# A nanobody against a winged helix-turn-helix protein

The starting design was a 118-residue nanobody (VHH) that lay across the helices and adjoining loops of its target, a winged helix-turn-helix domain-containing protein from Pseudonocardia. All structures and binding outcomes here were computed, and none was measured in an assay.

Target sequence, possibly a single domain of the protein: MGESGEQRRALTELLAIVGTSKAGDRLPAERRLAEQLGVSRSAVRHALRELSRHELIATRRQAGSFVTAPGPAAVPGAVTSRA

Starting nanobody: QVQLQESGGGLVQAGGSLRLSCAGSGRTSSILLDAWFRQAPGKEREFVSSISVTFGIPVYRDSVKGRFTIARDNAANAVYLQMNSLKPEDTAVYYCAARIRSTFQYYWGQGTQVTVSS

Backbone model:
């Protein structure tokens, strides 16, 4: 698959996630997206940068990417199975 | 605020077609994404299709690919869903929705009923 085709496929899938997710939801990790879609990690990074540039997602260093929300996006990584 | 109103629903036989329209008003210049969702009785609302304002890339749930087409008319500030080859399982209330910059949440229309008879 060509690089531009991979970038479009990644962008299309991420737009699907944005459309079905709540504001502030965490996106799948970059590596997982690349694996699921059968595309390069660089194509996924390109798509994430484009969505961030157009305010459809927000990326937080060391925490991942999130669907845009009012104020700082919540980081859902501190979930515990204990109430 | 963004206000949305669907139209074009109705009763149609399986294999038939309908075109849904969604008229928007208010702060429509802040819309990032337009979408259609649907909800059948007793089921959760499910995503049908979306189109990004900036990228113009349509997205569809798998079960409607090749049958439904989403389009945006920027001049009319309207979004359409052309539904072809309709099946009884497409029966639902269809909602248009817009995700906007200021709230980052969907604003919803009131819904329009689509009924597909076998």
């Amino acid at each position: 698959m060509g690089e531009s085709g991979e970038q479009r496929r990644a962008l299309t899938e991420l737009l699907a996630i944005v459309g079905t997710s709540k504001a502030g939801d965490r996106l799948p990790a970059e590596r997982r997206l690349a694996e699921q879609l059968g595309v390069s990690r660089s194509a996924v990074r390109h798509a994430l940068r484009e969505l961030s540039r157009h305010e459809l997602i927000a990326t937080r260093r060391q925490a991942g990417s999130f669907v845009t929300a009012p104020g700082p996006a919540a980081v859902p990584g501190a979930v515990t199975s204990r109430a | 605020q963004v206000q949305l109103q669907e139209s074009g629903g109705g009763l149609v036989q399986a294999g038939g077609s309908l075109r849904l329209s969604c008229a928007g008003s208010g702060r429509t210049s802040s819309i990032l994404l337009d979408a259609w969702f649907r909800q059948a009785p007793g089921k959760e609302r499910e995503f049908v299709s979306s189109i990004s304002v900036t990228f113009g890339i349509p997205v569809y749930r798998d079960s409607v690919k090749g049958r439904f087409t989403i389009a945006r008319d920027n001049a009319a500030n309207a979004v359409y869903l052309q539904m072809n080859s309709l099946k009884p399982e497409d029966t639902a209330v269809y909602y248009c929705a817009a995700r906007i910059r200021s709230t980052f949440q969907y604003y919803w229309g009131q819904g329009t009923q689509v009924t597909v008879s076998s």

Residues are numbered sequentially along each chain, without an antibody numbering scheme. In the binder's CDR2 loop, S52, F55, I57 and V59 gathered around target L15, together also covering target L11, T12 and A16. Binder F55 reached target E50, L51 and H54 on another helix, and binder T54 also met that histidine. L32 in CDR1 rested on target L56, and framework F47 lay against target G19 and T20. In CDR3, R99 and Y106 hydrogen-bonded to the target backbone at S21 and G19 respectively, R101 formed a salt bridge with target E55, and F104 covered target T68, A69 and P70.

Each variant was made from the template, meaning the best design up to that point.

## CDR3, CDR1 and the target's loops

In the T54V and F104G variant, predicted recognition of the target was better. Valine kept threonine's contact with target H54 while replacing a hydroxyl with a methyl group. Glycine gave up the ring's packing against target T68, A69 and P70, and only grazed A23 and T68. A more flexible CDR3 may have repaid that loss, although either substitution could have produced the gain. This variant became the template.

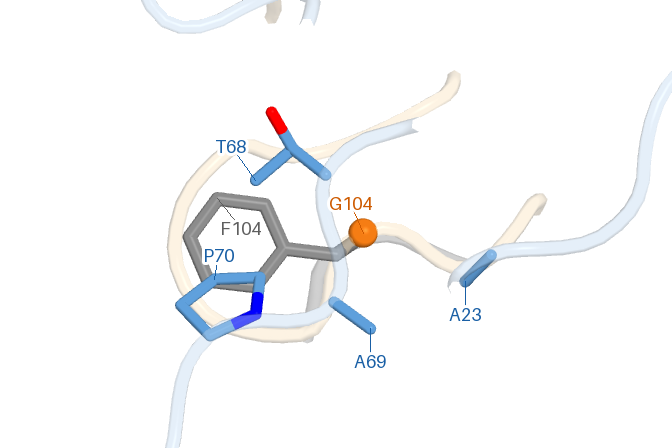
F104G beside target A23, T68, A69 and P70, with the old side chain in gray, the new residue in orange and target residues in blue. Here and below, any dashes link polar atoms that lie close in one sampled model; only those that persist from model to model count as bonds in the text.

When R99K and Q105D were made in CDR3, predicted binding stayed about the same. In the template, binder R99 hydrogen-bonded to the backbone of target V18 and S21. Lysine kept the S21 bond and packed against V18, apparently an adequate replacement. Binder position 105 only brushed target A23 with either side chain. Neither substitution was kept.

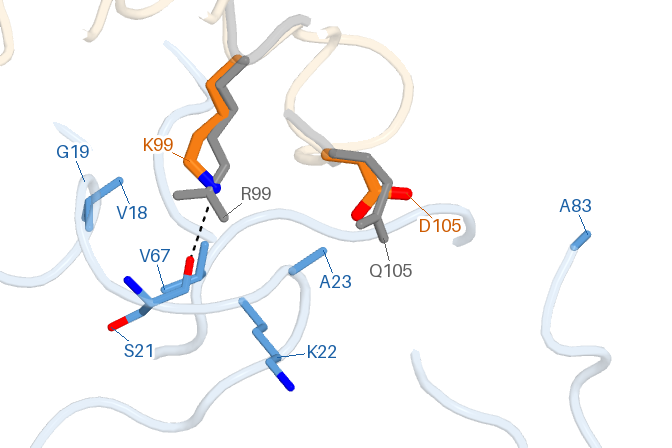
R99K and Q105D near target V18, S21 and A23.

The computed change in binding for L32N, P58E and T103E was an increase. Binder L32 had leaned on target E55 and L56; asparagine retained L56 and added a hydrogen bond to the backbone of target H54. Binder E58 lost proline's faint contact with target T12, and binder E103 remained peripheral, near target T68.

Elsewhere, binder S102 and G104 gained backbone hydrogen bonds with target E55 and T68 respectively, while binder R101 lost its salt bridge and binder F55 its packing against target L15 and L56. The new bonds plausibly outweighed these losses. All three substitutions entered the template.

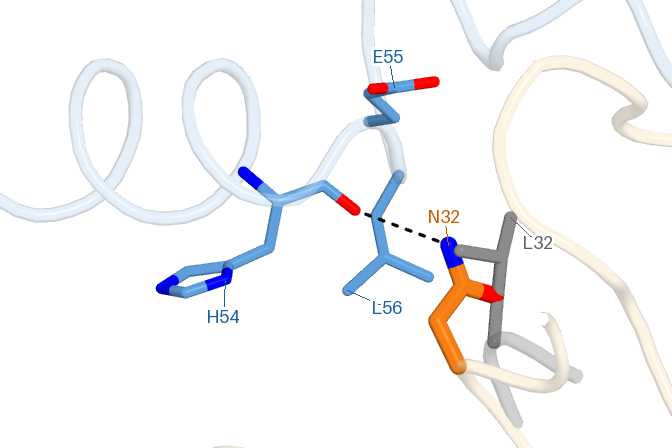
L32N beside target H54, E55 and L56.

In the R101N and Y106F variant, predicted recognition was far poorer, and the pair was discarded. The binder could not be placed reliably, so only the old contacts offered clues. Asparagine may have been too short to reach target E55 as arginine had, and phenylalanine lacked the hydroxyl that probably linked binder Y106 to the backbone of target G19.

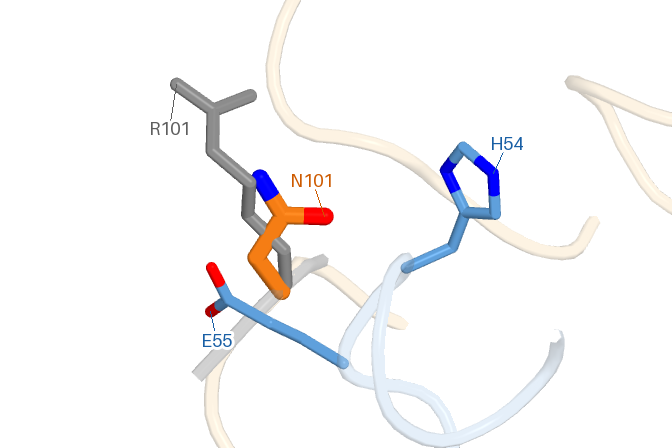
R101N laid onto the template's pose, near target H54 and E55.

## The helical face and its borders

With F55V and I57S in CDR2, predicted binding fell sharply, and no dependable pose emerged. Binder F55 had spanned target L11, E50 and H54, while binder I57 lay along target R8, L11, T12 and L15. Shrinking both side chains, and making one polar, probably uncovered the target's leucines. The template was retained.

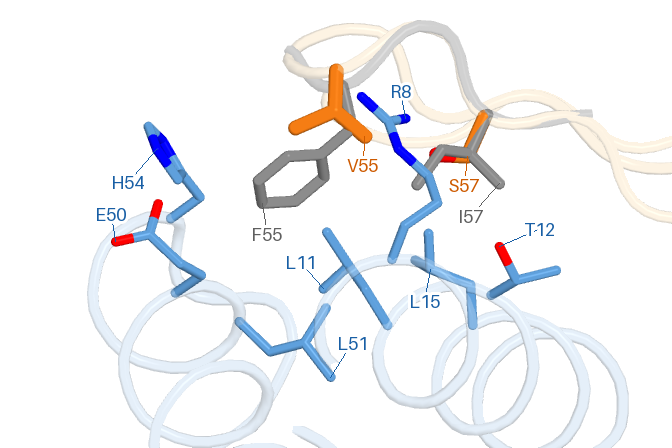
F55V and I57S laid onto the template's pose, with target L11, T12, L15, E50 and H54.

For R99K and S102G, the computed change in binding was a decrease. The pose shifted, and lysine left the target backbone at V18 and S21 to pack against target E55 and L56, forming a salt bridge with E55. Binder G102 kept serine's backbone bond to that glutamate. The new charge pair apparently did not compensate for the rearrangement, and the variant was dropped.

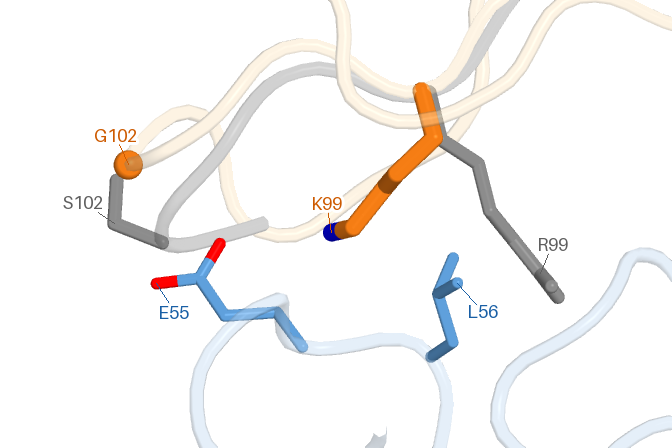
R99K and S102G near target E55 and L56, with the template laid onto the new pose.

In the S52T, R99W and S102H variant, modelled recognition was far poorer, with no trustworthy placement. Binder S52 had sat against target L15, while binder R99 and S102 supplied hydrogen bonds. Threonine and histidine added bulk, and a rigid tryptophan could hardly mimic arginine's bonds to target V18 and S21, so both crowding and lost bonds were plausible causes. None was kept.

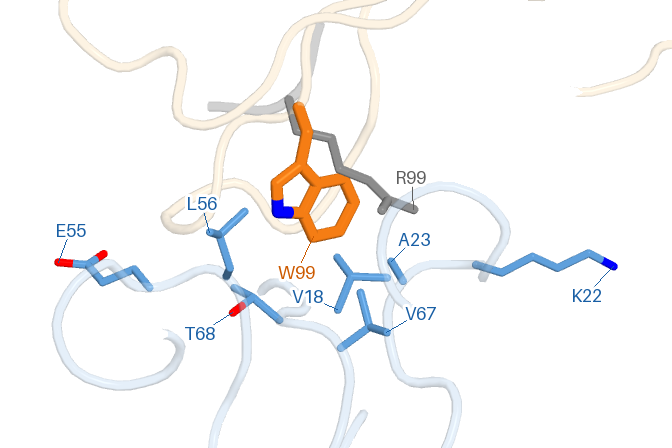
R99W laid onto the template's pose, among target V18, K22, E55 and V67.

Making N32I and G56D lowered predicted binding. In CDR1, isoleucine still touched target L56 but lost asparagine's bond to the backbone of target H54. In CDR2, aspartate gained a backbone hydrogen bond with target R8 where glycine had no lasting contact, and binder F55 picked up target L15 and L51. These gains may have mattered less than the lost bond. The template stood.

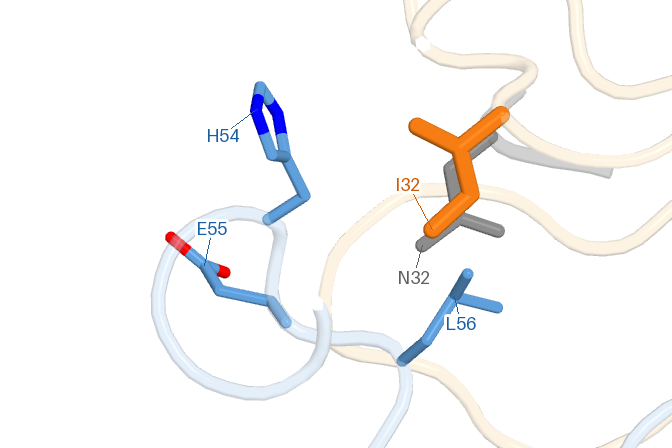
N32I beside target H54, E55 and L56.

The computed effect of L33F and F55Y was a large decrease in binding, and both were rejected. No reliable pose was found. Binder L33 in CDR1 had only skimmed target V18, G19 and L56, but may have had no room for a ring. Tyrosine at binder position 55 added a hydroxyl that could have been costly to bury near target L11.

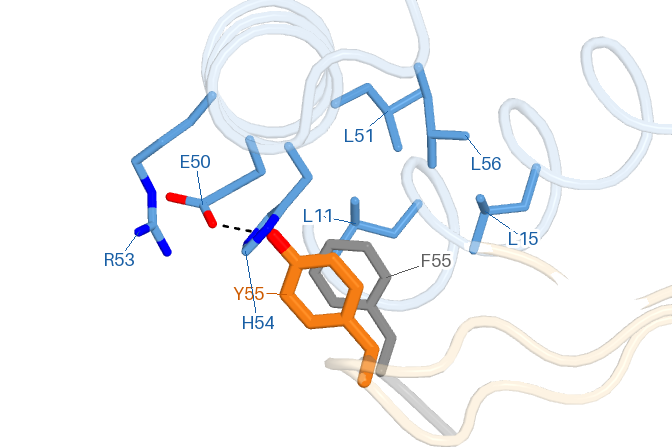
F55Y with target L11, L15, E50 and H54.

In the S29D, N32I and S102G variant, predicted recognition was poorer. Binder position 29 in CDR1 made no stable contact before or after. Isoleucine again kept target L56 and lost the bond to target H54, while glycine lost serine's backbone bond with target E55. Binder F55 gained packing against target L51, which seemingly could not offset the missing bonds. The variant was set aside.

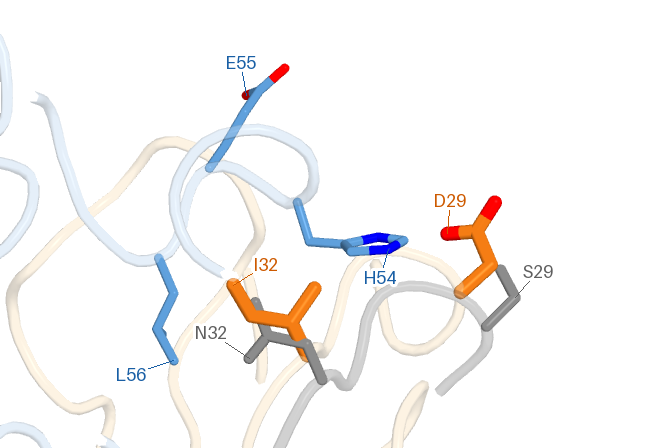
N32I and S29D with target H54, E55 and L56.

When F55Y, I57P and Y106E were introduced, predicted binding dropped steeply, leaving the pose unresolved. Besides adding a hydroxyl near target L11, the variant replaced the isoleucine lying along that helix with proline, which could have distorted CDR2. Glutamate probably could not reproduce binder Y106's reach to the backbone of target G19. The template was unchanged.

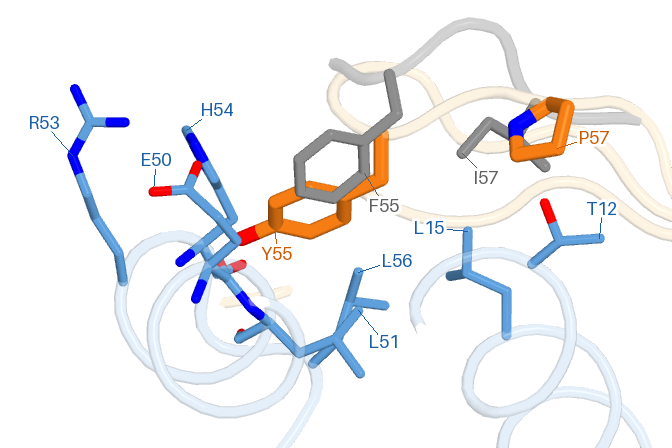
F55Y and I57P laid onto the template's pose, near target T12, L15, E50 and H54.

For F55T and R101M, the computed result was a large loss of binding, with no credible pose. Threonine was probably too small to bridge target L11, E50 and H54 as phenylalanine had. Methionine preserved much of arginine's length but removed the positive charge beside target E55. Neither was carried forward.

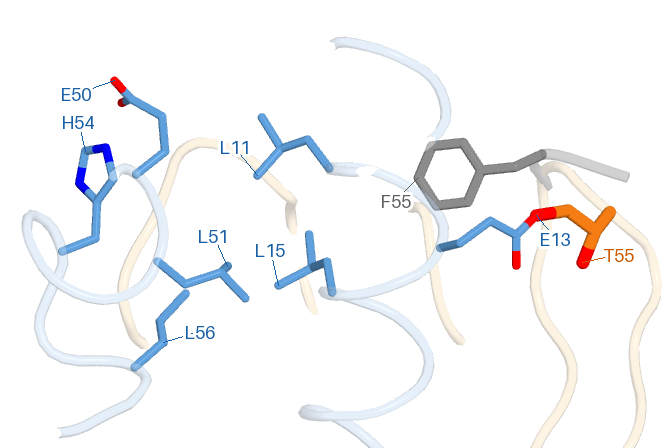
F55T with target L11, L15, E50 and H54.

In the N32W, F55H and G104I variant, predicted recognition was much poorer, and the binder's position was uncertain. Tryptophan replaced the small amide residue bonded to target H54, and histidine put a more polar ring beside target L11. Branched isoleucine may also have hindered the backbone pairing of binder G104 with target T68. All three were discarded.

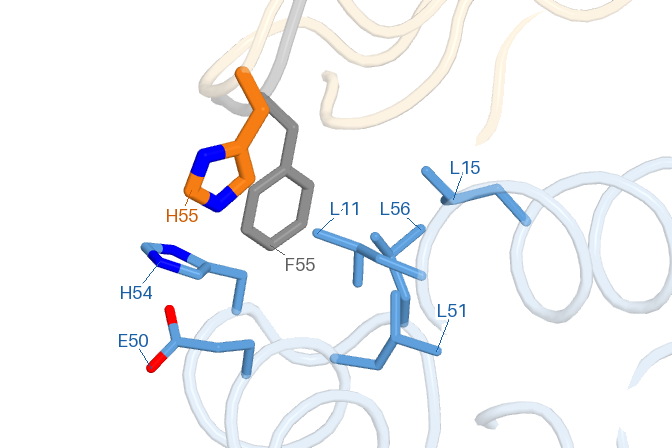
F55H laid onto the template's pose, among target L11, L15, E50 and H54.

## Around the target's first helix and neighbouring loops

With L33I and E103H, predicted binding went down sharply, and no convincing pose remained. Binder L33 had made only glancing contact with target V18, G19 and L56, as had binder E103 with target T68. Those contacts did not explain so large a loss. The template was kept.

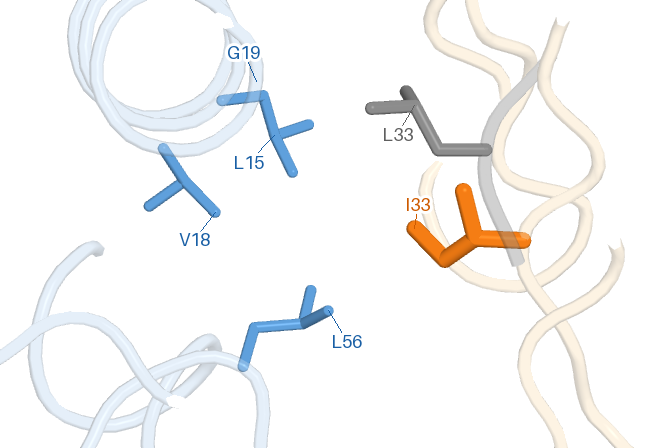
L33I near target L15, V18, G19 and L56.

The computed change for L33I, I57G and G104E was a large decrease in binding, again without a reliable placement. Alongside the altered branching at binder position 33, glycine removed the side chain that had covered target R8, L11, T12 and L15. Glutamate may have disturbed CDR3's close approach to target T68. The variant was rejected.

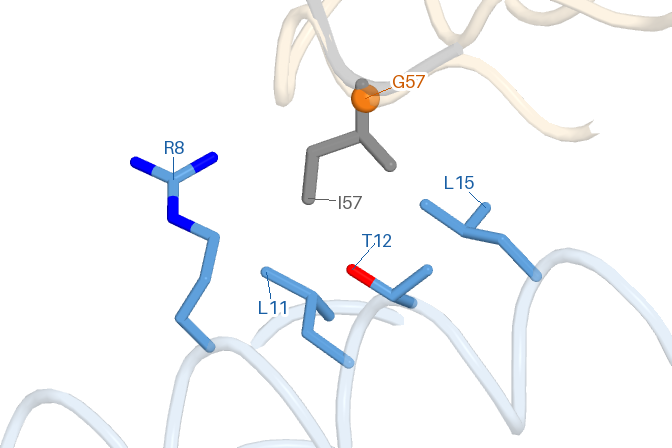
I57G laid onto the template's pose, beside target R8, L11, T12 and L15.

In the L33I and V59M variant, modelled recognition was poorer. The binder shifted, bringing I33 against target L56 and P72, while binder M59 met target G19 in place of valine's partners, L15 and A16. Framework F47 left target G19 and T20 for P72, framework F37 reached target P72 and V75, and binder S52 lost target L15. Contacts toward the target's C-terminus seemed a poor exchange for those on the helix, and the template stayed.

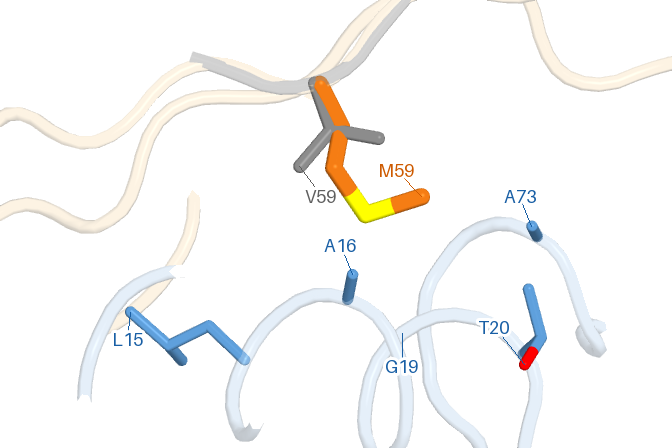
V59M near target L15, A16 and G19, with the template laid onto the new pose.

Introducing F55L, I57R and G104R greatly reduced predicted binding and left no dependable pose. Leucine was hydrophobic but lacked the flat ring that had met target L11 and H54. One arginine brought charge to the site facing target L11 and L15, and the other added bulk where glycine had paired with target T68. Any of these could have contributed, and none was kept.

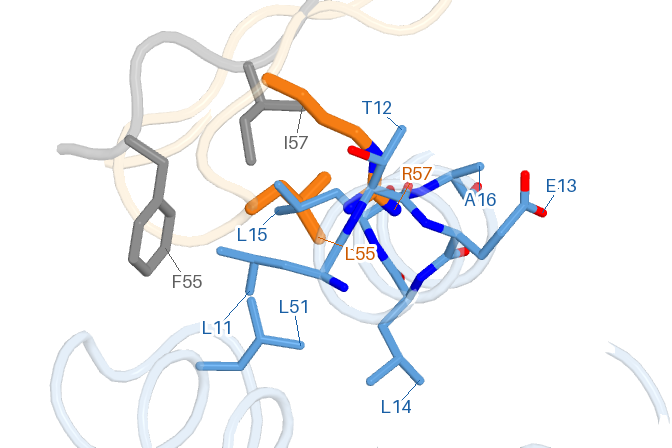
F55L and I57R laid onto the template's pose, near target L11, T12, L15 and L51.

For V54Y and R99K, the computed change in binding was an increase. Tyrosine maintained valine's contact with target H54, perhaps offering the histidine a broader surface. Lysine kept arginine's bond to the backbone of target V18 but lost the one to S21. Because R99K had earlier accompanied both unchanged and poorer predictions, V54Y was the likelier contributor, although it was never tried alone. Both entered the template.

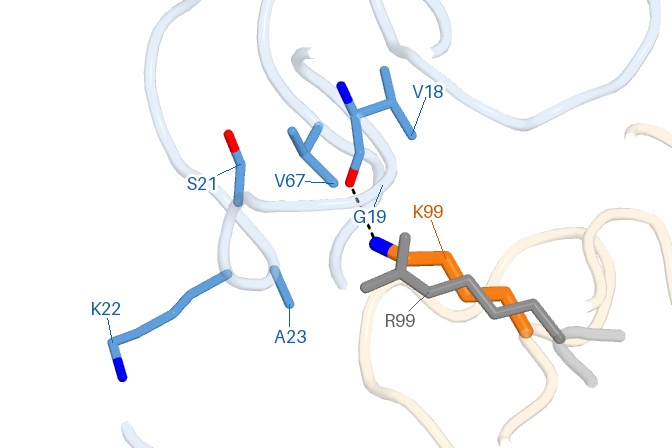
R99K with target V18, G19, S21 and V67.

In the L33D and G104L variant, predicted recognition was far poorer, and the binder could not be placed with confidence. Aspartate put a charge where leucine had lightly touched the mostly nonpolar target residues L15, V18, G19 and L56. Leucine at binder position 104 may have obstructed the backbone bond with target T68. Neither was adopted.

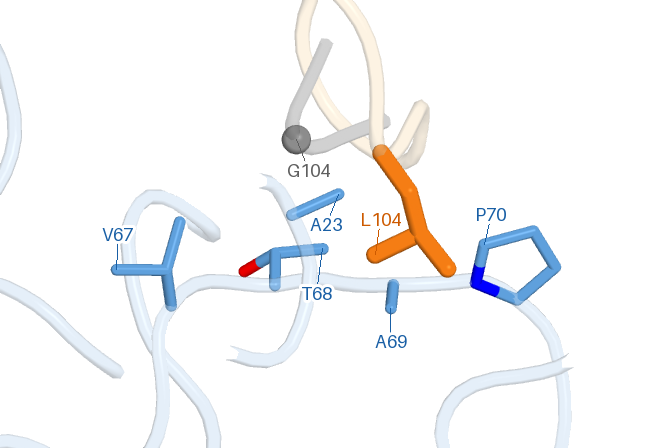
G104L laid onto the template's pose, beside target A23, T68, A69 and P70.

## The interface as a whole

The best design overall was the variant that introduced V54Y and R99K: QVQLQESGGGLVQAGGSLRLSCAGSGRTSSINLDAWFRQAPGKEREFVSSISVYFGIEVYRDSVKGRFTIARDNAANAVYLQMNSLKPEDTAVYYCAAKIRSEGQYYWGQGTQVTVSS

Relative to the start, it carried L32N, T54Y, P58E, R99K, T103E and F104G. Its predicted binding was far better, and its modelled interface was moderately confident.

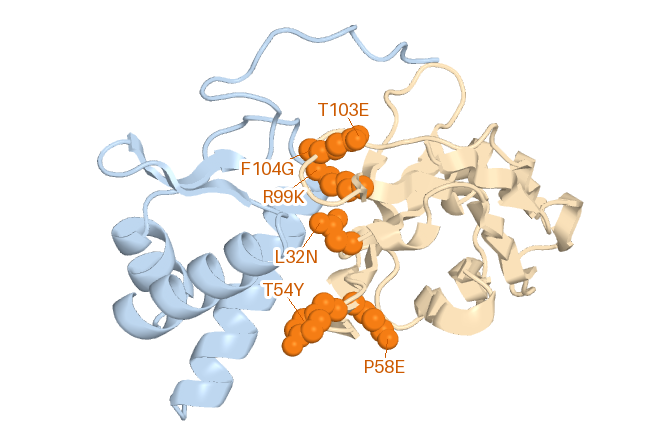
The whole final complex, with the target in pale blue, the binder in pale orange and side chains that differ from the start as orange spheres.

The predictions favored hydrophobic cover for the target's helical face around L11 and L15, supplied by binder F55, I57 and V59 with a small S52 alongside. Binder Y54 offered a ring to target H54, and framework F47 covered target G19 and T20. Around that patch, they favored hydrogen bonds involving backbone atoms: binder N32 with target H54, a long basic residue at binder 99 with target V18, binder Y106 with target G19, and binder S102 with target E55, which binder R101 also contacted. Glycine at binder 104 appeared to suit backbone pairing with target T68.

The predictions disfavored variants that replaced binder F55 or I57, restored a side chain at 104, or exchanged N32 for a hydrophobic residue. Every variant that replaced binder L33 also fared worse, so light contact was no guarantee that a position was free to change. Since substitutions always came in groups, these preferences remained inferences. Together they favored preserving the hydrophobic patch and its surrounding hydrogen bonds, and avoiding new contacts that came at the price of a shifted pose.